Target, a YHS domain-containing protein from Bosea: MQPSSISGVALHGYDPVAYQVERRAVAGNPAYEIVHNGAVWRFVSAANREAFRDAPDVYEPAFAGFDASAVAQGRAVDIDPSQFAIVGSRLFLFRTQENRRRFVENTALMTMADTLWSDVSRSIAR

Starting design, a 94-residue minibinder: MLKEKYKKKLDYLKKKRKKALKKFEKENGKDPDNYRDNPKYKKLVFLKGAELYAEKKMEKLFEHADELSEEEAKKYKKKIEKIFKKMEKVLKEL

The two are predicted to dock like this:
Amino acid sequence: MQPSSISGVALHGYDPVAYQVERRAVAGNPAYEIVHNGAVWRFVSAANREAFRDAPDVYEPAFAGFDASAVAQGRAVDIDPSQFAIVGSRLFLFRTQENRRRFVENTALMTMADTLWSDVSRSIAR
Amino acid sequence: MLKEKYKKKLDYLKKKRKKALKKFEKENGKDPDNYRDNPKYKKLVFLKGAELYAEKKMEKLFEHADELSEEEAKKYKKKIEKIFKKMEKVLKEL
Repeated sequence: MQPSSISGVALHGYDPVAYQVERRAVAGNPAYEIVHNGAVWRFVSAANREAFRDAPDVYEPAFAGFDASAVAQGRAVDIDPSQFAIVGSRLFLFRTQENRRRFVENTALMTMADTLWSDVSRSIAR
Repeated sequence: MLKEKYKKKLDYLKKKRKKALKKFEKENGKDPDNYRDNPKYKKLVFLKGAELYAEKKMEKLFEHADELSEEEAKKYKKKIEKIFKKMEKVLKEL
């Protein structure tokens, strides 16, 4: 399964650990990388890289980093790494502020995205 | 019940982590760019990750129990208890 990325770099090079730890979008540093599930993941620090290495499923974004509102519509749409939300312990990404707002305000979208993700992911990974 | 026992333990550990983070921020500021290499900060990063790990394993153990064999459930229980002990050890080092 390929995460939402450009040239095989997950999350446009943004640090998946920083979203959870700092509650903000932080660009990673090429000096701190891991190859995971066929993509390069970048981190702002060695500590964040080690945290991801220890438990990648804890920090990986939902829906391979595709726009969660779009997944709720059966589509795989690339994101703006600055447009994110953490709901519960799950990281969701969005292409637009409107898609972020819509997803956060309508809990049915998360349920729909969860239901459709297997179909969406199959259409990408084939 | 086991779910409530683990929930209470996790809430206690989360409270101690948040308190330690607030103390650290009072001394060092709120911009991680200034202290990402700090040993205490690295431990706080670990603790946040451990908290999320425990939550994920507890969700699987309790909210998706019908998807687990008896052996799989035992492994989740062991993982949760192990991470709780490690969190306690790290908190004492702060």

The target's site includes helical residues Gln20, Val21, Glu22, Ala47, Asn48, Asp57, Val58 and Tyr59, and loop residues Arg23, Arg24, Val44, Ser45 and Ser89. The binder meets it with its second helix and the preceding loop, which holds positions 32, 33 and 36. All structures and binding effects here are computed predictions, not experimental findings.

## Variant 1: R36K and E55Q

Binder Arg36 forms a salt bridge with target Glu22 and packs against Val44 and Ser45, close to the like-charged Arg24. Binder Glu55 grazes target Ser89. Do R36K and E55Q strengthen predicted binding?

No, it gets far weaker, and no reliable pose emerges. Lysine keeps the charge but may miss arginine's broad hydrogen-bonding tip, though either edit could be responsible.

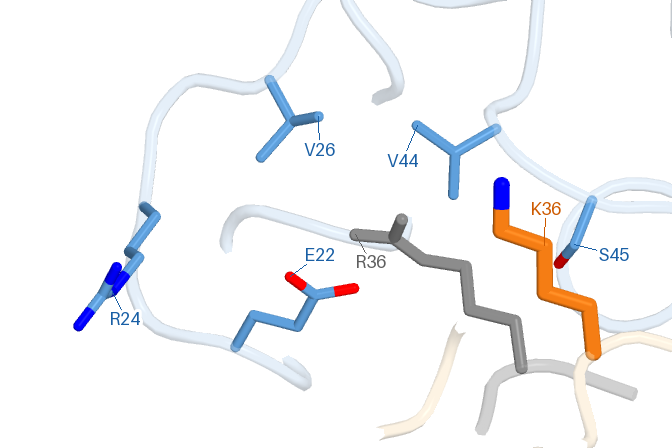
R36K near target Glu22, Arg24 and Val44, with the old side chain gray, the new one orange and target residues blue. These views use one predicted model apiece and draw its polar contacts as dashes; the text follows the consensus of the predictions, so the two can differ.

## Variant 2: D33E and K48E

Binder Asp33 pairs with target Arg24, while binder Lys48 rests on target Val21 near Arg23. With D33E and K48E, is predicted binding stronger or weaker?

Weaker. Binder Glu48 gains a salt bridge to target Arg23 but leaves Val21, and binder Glu33 loses Arg24. The new charge pair apparently cannot repay those losses.

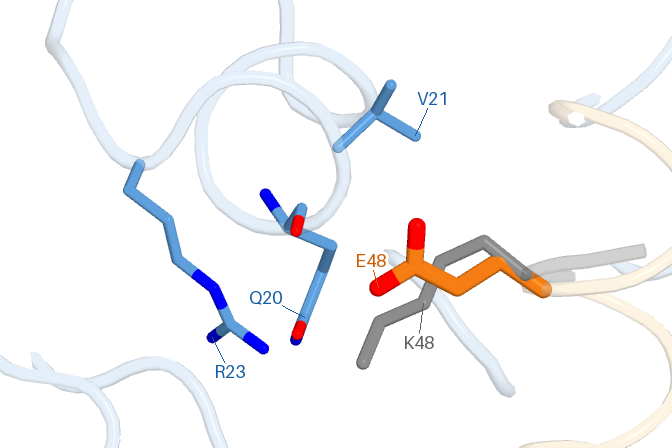
K48E beside target Gln20, Val21 and Arg23.

## Variant 3: Y41I and V45M

Binder Tyr41 brushes target Val21 and Glu22, and binder Val45 sits against Val21. Is the Y41I, V45M variant predicted to bind more tightly or more loosely than the best design so far?

Far more loosely, with no dependable pose. Both replacements are hydrophobic, so shape may matter here.

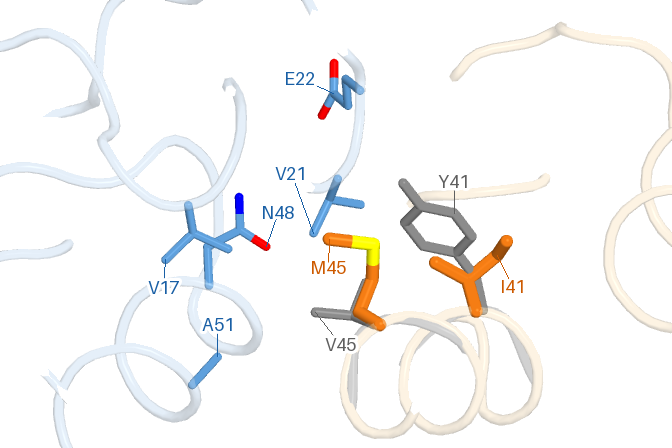
Y41I and V45M laid onto the earlier pose, near target Val21, Glu22 and Asn48.

## Variant 4: P32I and R36F

Binder Pro32 leans on target Glu22, the salt-bridge partner of binder Arg36. Do P32I and R36F improve predicted binding?

No, it falls sharply, and the binder's placement is uncertain. Losing both proline's rigidity and arginine's charge may unsettle the loop.

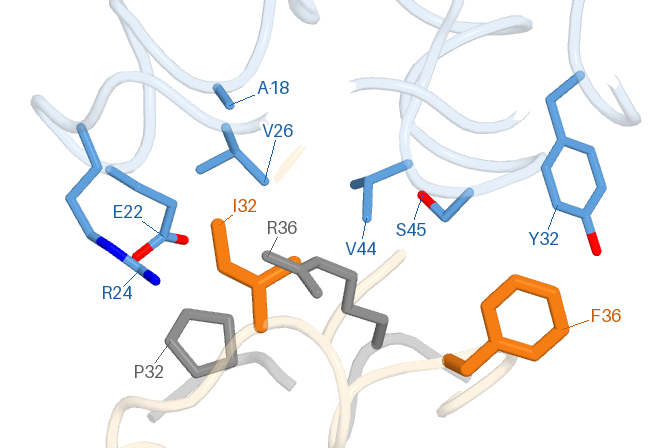
P32I and R36F near target Glu22, Arg24 and Val44.

## Variant 5: K42A

Binder Lys42 packs against target Ala47. Does K42A make predicted binding stronger or weaker?

Much stronger, and this becomes the best design so far. Binder Ala42 only skims target Ala47. A long, charged side chain probably fits poorly against that small nonpolar residue, and alanine also favors a helix.

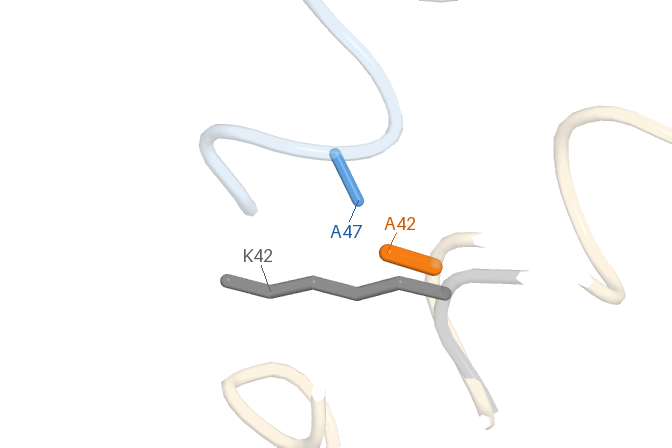
K42A opposite target Ala47.

## Variant 6: V45Q and F46L

Binder Val45 contacts target Val21, and binder Phe46 just reaches target Asp54. Is the V45Q, F46L variant a tighter or looser binder in the model?

Much looser. Binder Gln45 keeps target Val21 and hydrogen-bonds to Asn48, while binder Leu46 makes no lasting contact. Elsewhere, binder Gly49 loses its backbone hydrogen bond to target Tyr59, suggesting that the helix sits differently.

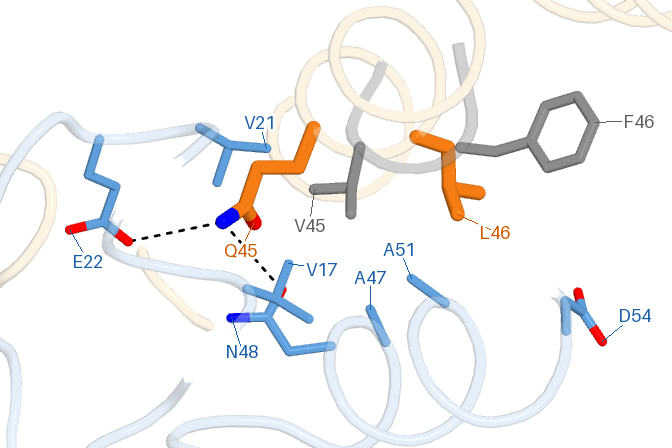
V45Q and F46L near target Val21, Asn48 and Asp54.

## Variant 7: R36F

Binder Arg36 still bridges to target Glu22 and lies against Val44 and Ser45. Does R36F alone strengthen predicted binding?

No, it becomes much weaker. Binder Phe36 retains only target Ser45, and gains nearby, including a hydrogen bond from binder Tyr41 to target Glu22, do not compensate. Position 36 probably needs a polar group for Glu22.

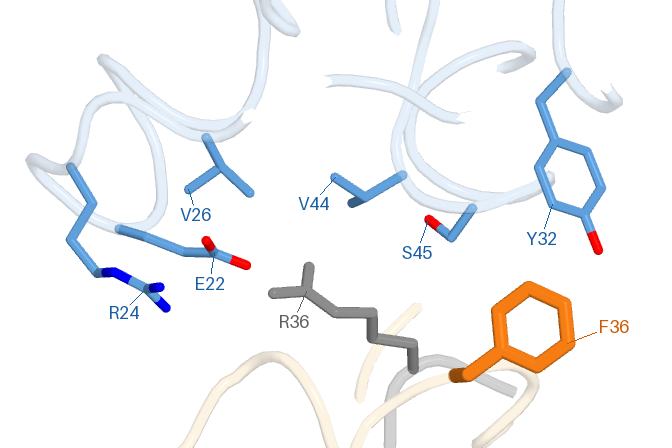
R36F among target Glu22, Arg24, Val44 and Ser45.

## Variant 8: K56N

Binder Lys56 lies against target Asp57. Is predicted binding stronger or weaker with K56N?

Weaker. Binder Asn56 hardly reaches target Asp57 and Val58. Lysine's length and positive charge likely suit this acidic spot better.

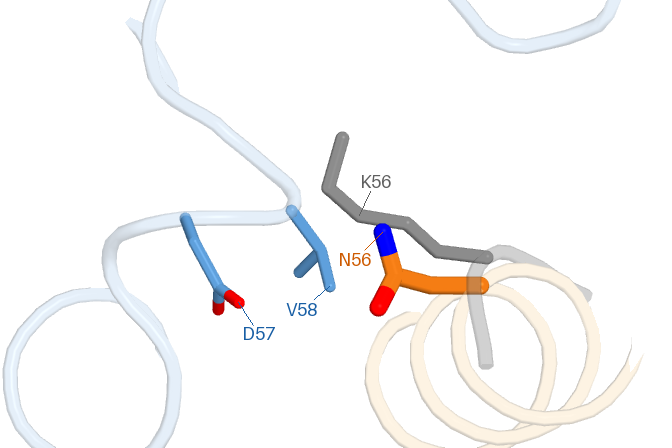
K56N beside target Asp57 and Val58.

## Variant 9: R36M and K48V

Binder Arg36 pairs with target Glu22, and binder Lys48 covers target Val21. Should the R36M, K48V variant bind more tightly or more loosely?

Far more loosely, the model predicts. Binder Val48 packs against target Gln20 and Val21, but binder Met36 keeps only Ser45. The missing link from position 36 to Glu22 is a plausible cause, although the edits are not separated.

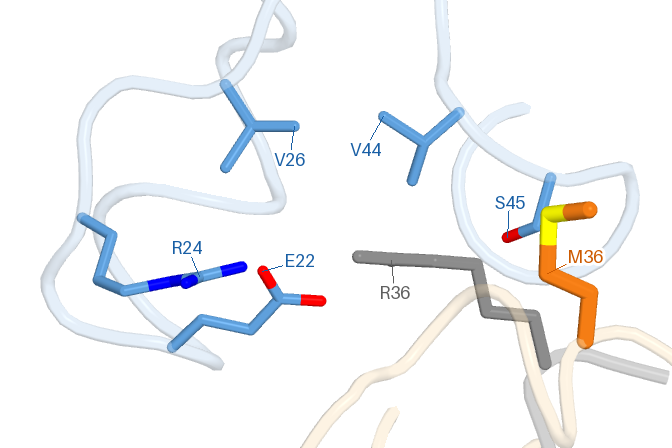
R36M near target Glu22, Val44 and Ser45.

## Variant 10: K57A

Binder Lys57 starts out salt-bridged to target Asp57 but only grazes it in the best design so far. Does K57A strengthen predicted binding?

No, it stays about the same. Binder Ala57 has no stable contact, and binder Lys56 slips off target Asp57, so these contacts appear to contribute little here.

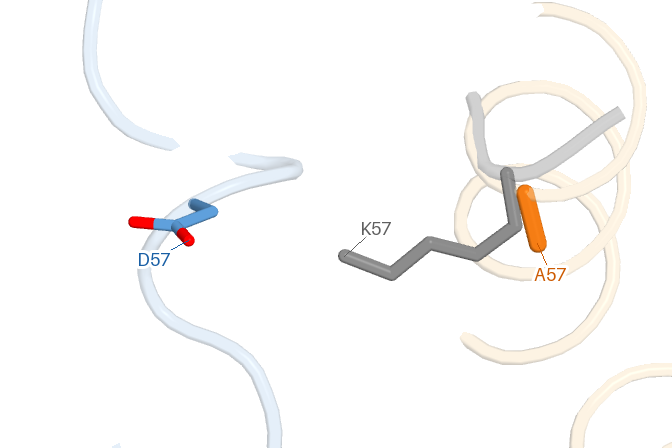
K57A near target Asp57.

## Variant 11: Y41H and K57H

Binder Tyr41 lightly touches target Val21 and Glu22, as binder Lys57 does target Asp57. Do Y41H and K57H leave predicted binding stronger or weaker?

Neither; it is about equal. Neither histidine holds a target contact, and the light touches they replace seem dispensable.

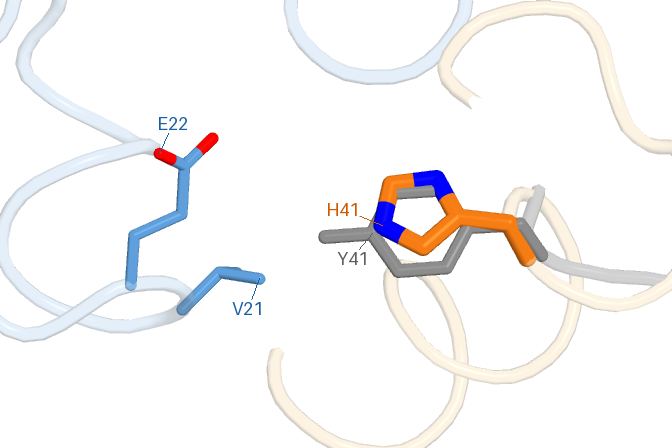
Y41H beside target Val21 and Glu22.

## Variant 12: K56P

Binder Lys56 meets target Asp57 from within the second helix. Is the K56P variant predicted to be tighter or looser?

Far looser, with no trustworthy pose. Proline cannot donate a backbone hydrogen bond and probably distorts the helix.

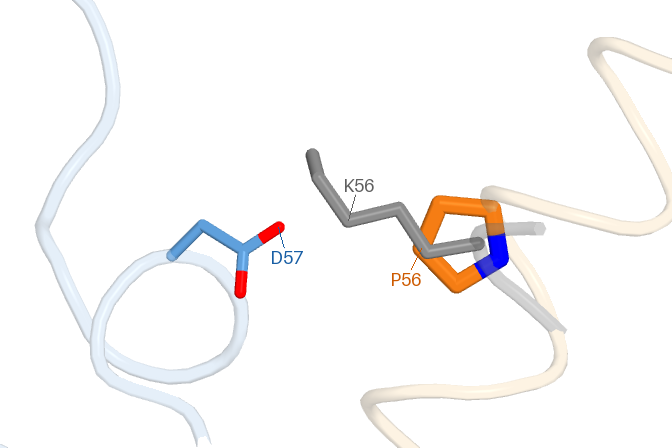
K56P laid onto the earlier pose, near target Asp57.

## Variant 13: R36Y and K57M

Binder Arg36 holds its bridge to target Glu22, while binder Lys57 skims target Asp57. Do R36Y and K57M strengthen predicted binding?

No, it is roughly unchanged. Binder Tyr36 hydrogen-bonds to target Glu22 and Arg24 and packs against Glu22 and Val44, while binder Met57 makes no lasting contact. The hydroxyl that phenylalanine lacks may let tyrosine stand in for arginine.

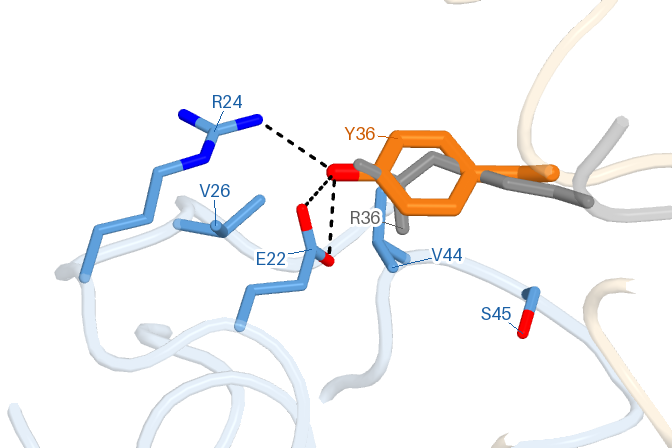
R36Y among target Glu22, Arg24 and Val44.

## Variant 14: R36F and F46Y

Binder Arg36 engages target Glu22, Val44 and Ser45, and binder Phe46 brushes target Asp54. With R36F and F46Y, is predicted binding stronger or weaker?

Much weaker. Binder Phe36 keeps only target Val44, and binder Tyr46 finds no steady partner. R36F alone does similar damage, so it likely explains the drop.

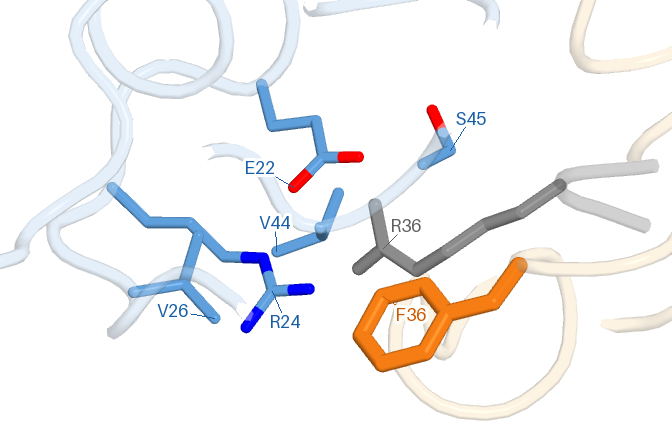
R36F near target Glu22, Val44 and Ser45.

## Variant 15: Y41W and L44F

Binder Tyr41 grazes target Val21 and Glu22, and binder Leu44 has no regular target contact. Is the Y41W, L44F variant modelled as tighter or looser?

Tighter, so both edits join K42A in the best design so far. Binder Trp41 packs against target Val21 and binder Lys48 adds Gln20, though binder Arg36 lets go of Ser45. The larger ring may cover Val21 better. Binder Phe44 still has no steady contact but could help indirectly, so neither edit earns sole credit.

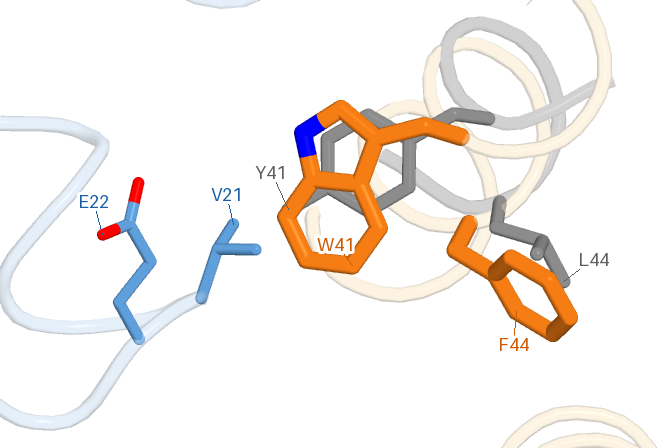
Y41W and L44F near target Val21 and Glu22.

## Variant 16: L52Y

Binder Leu52 nestles among target Gln20, Val58 and Tyr59. Does L52Y strengthen predicted binding?

No, it weakens greatly. Binder Tyr52 keeps target Gln20 and Val58, reaches Ser89 and hydrogen-bonds to Arg23, but loses Tyr59. Binder Lys48 also leaves target Gln20, and binder Glu55 loses its hydrogen bond to target Ser89. The ring is probably too bulky here.

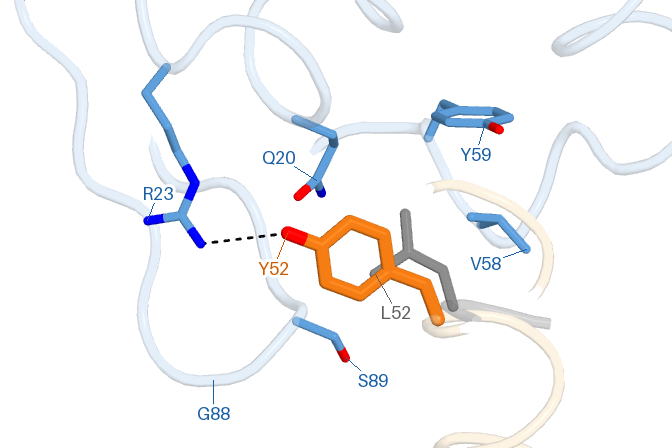
L52Y among target Gln20, Arg23, Val58, Tyr59 and Ser89.

## Variant 17: R36N and W41E

Binder Arg36 contacts target Glu22 and Val44, and binder Trp41 covers target Val21. Is predicted binding stronger or weaker with R36N and W41E?

Far weaker, and no convincing pose forms. Asparagine may be too short to reach target Glu22, while glutamate may bring a repelling charge near it.

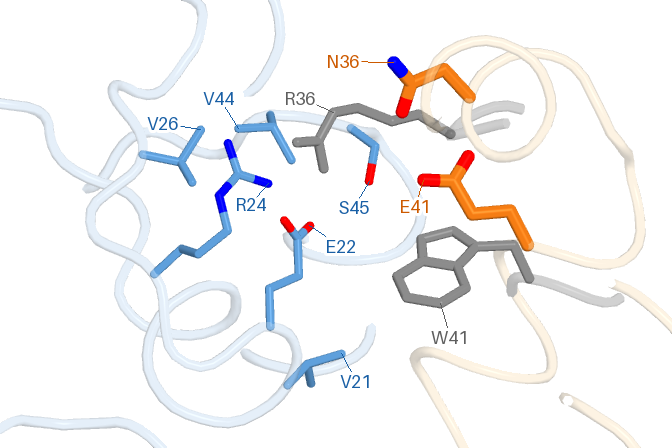
R36N and W41E near target Val21, Glu22 and Val44.

## What the predictions favor

The best design overall carries Y41W, K42A and L44F. It has a confidently modelled interface and is predicted to bind far better than the start.

Final design: MLKEKYKKKLDYLKKKRKKALKKFEKENGKDPDNYRDNPKWAKFVFLKGAELYAEKKMEKLFEHADELSEEEAKKYKKKIEKIFKKMEKVLKEL

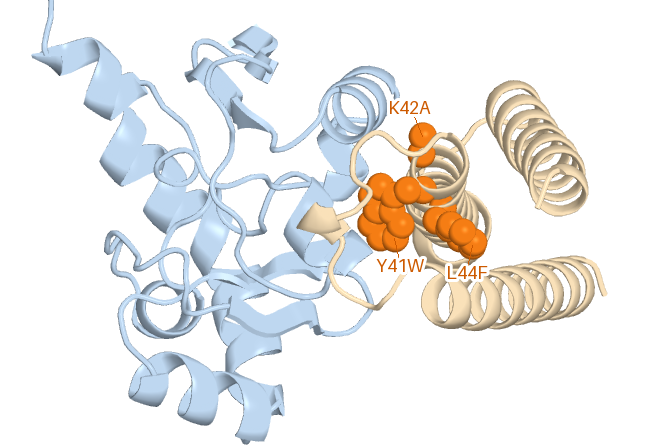
The final complex, with the target pale blue, the binder pale orange and side chains that differ from the start as orange spheres.

In the binder's loop, the predictions favor a long side chain at 36 that can hydrogen-bond to target Glu22: arginine, or tyrosine as tested alongside K57M. Binder Pro32 and Asp33 flank it, meeting target Glu22 and Arg24.

Along the binder's helix, they favor small alanine at 42, and Trp41 together with Phe44. Binder Trp41, Val45 and Lys48 supply nonpolar surface to target Val21. Binder Leu52 fits against target Gln20, Val58 and Tyr59, and binder Lys56 reaches Asp57 and Val58. Hydrogen bonds join binder Gly49 to target Tyr59 and binder Glu55 to target Ser89. Binder position 57 is tolerant.

The predictions argue against purely nonpolar residues at binder position 36, a bulky ring at 52, and asparagine or proline at 56. They also warn against trading existing packing for a new polar contact.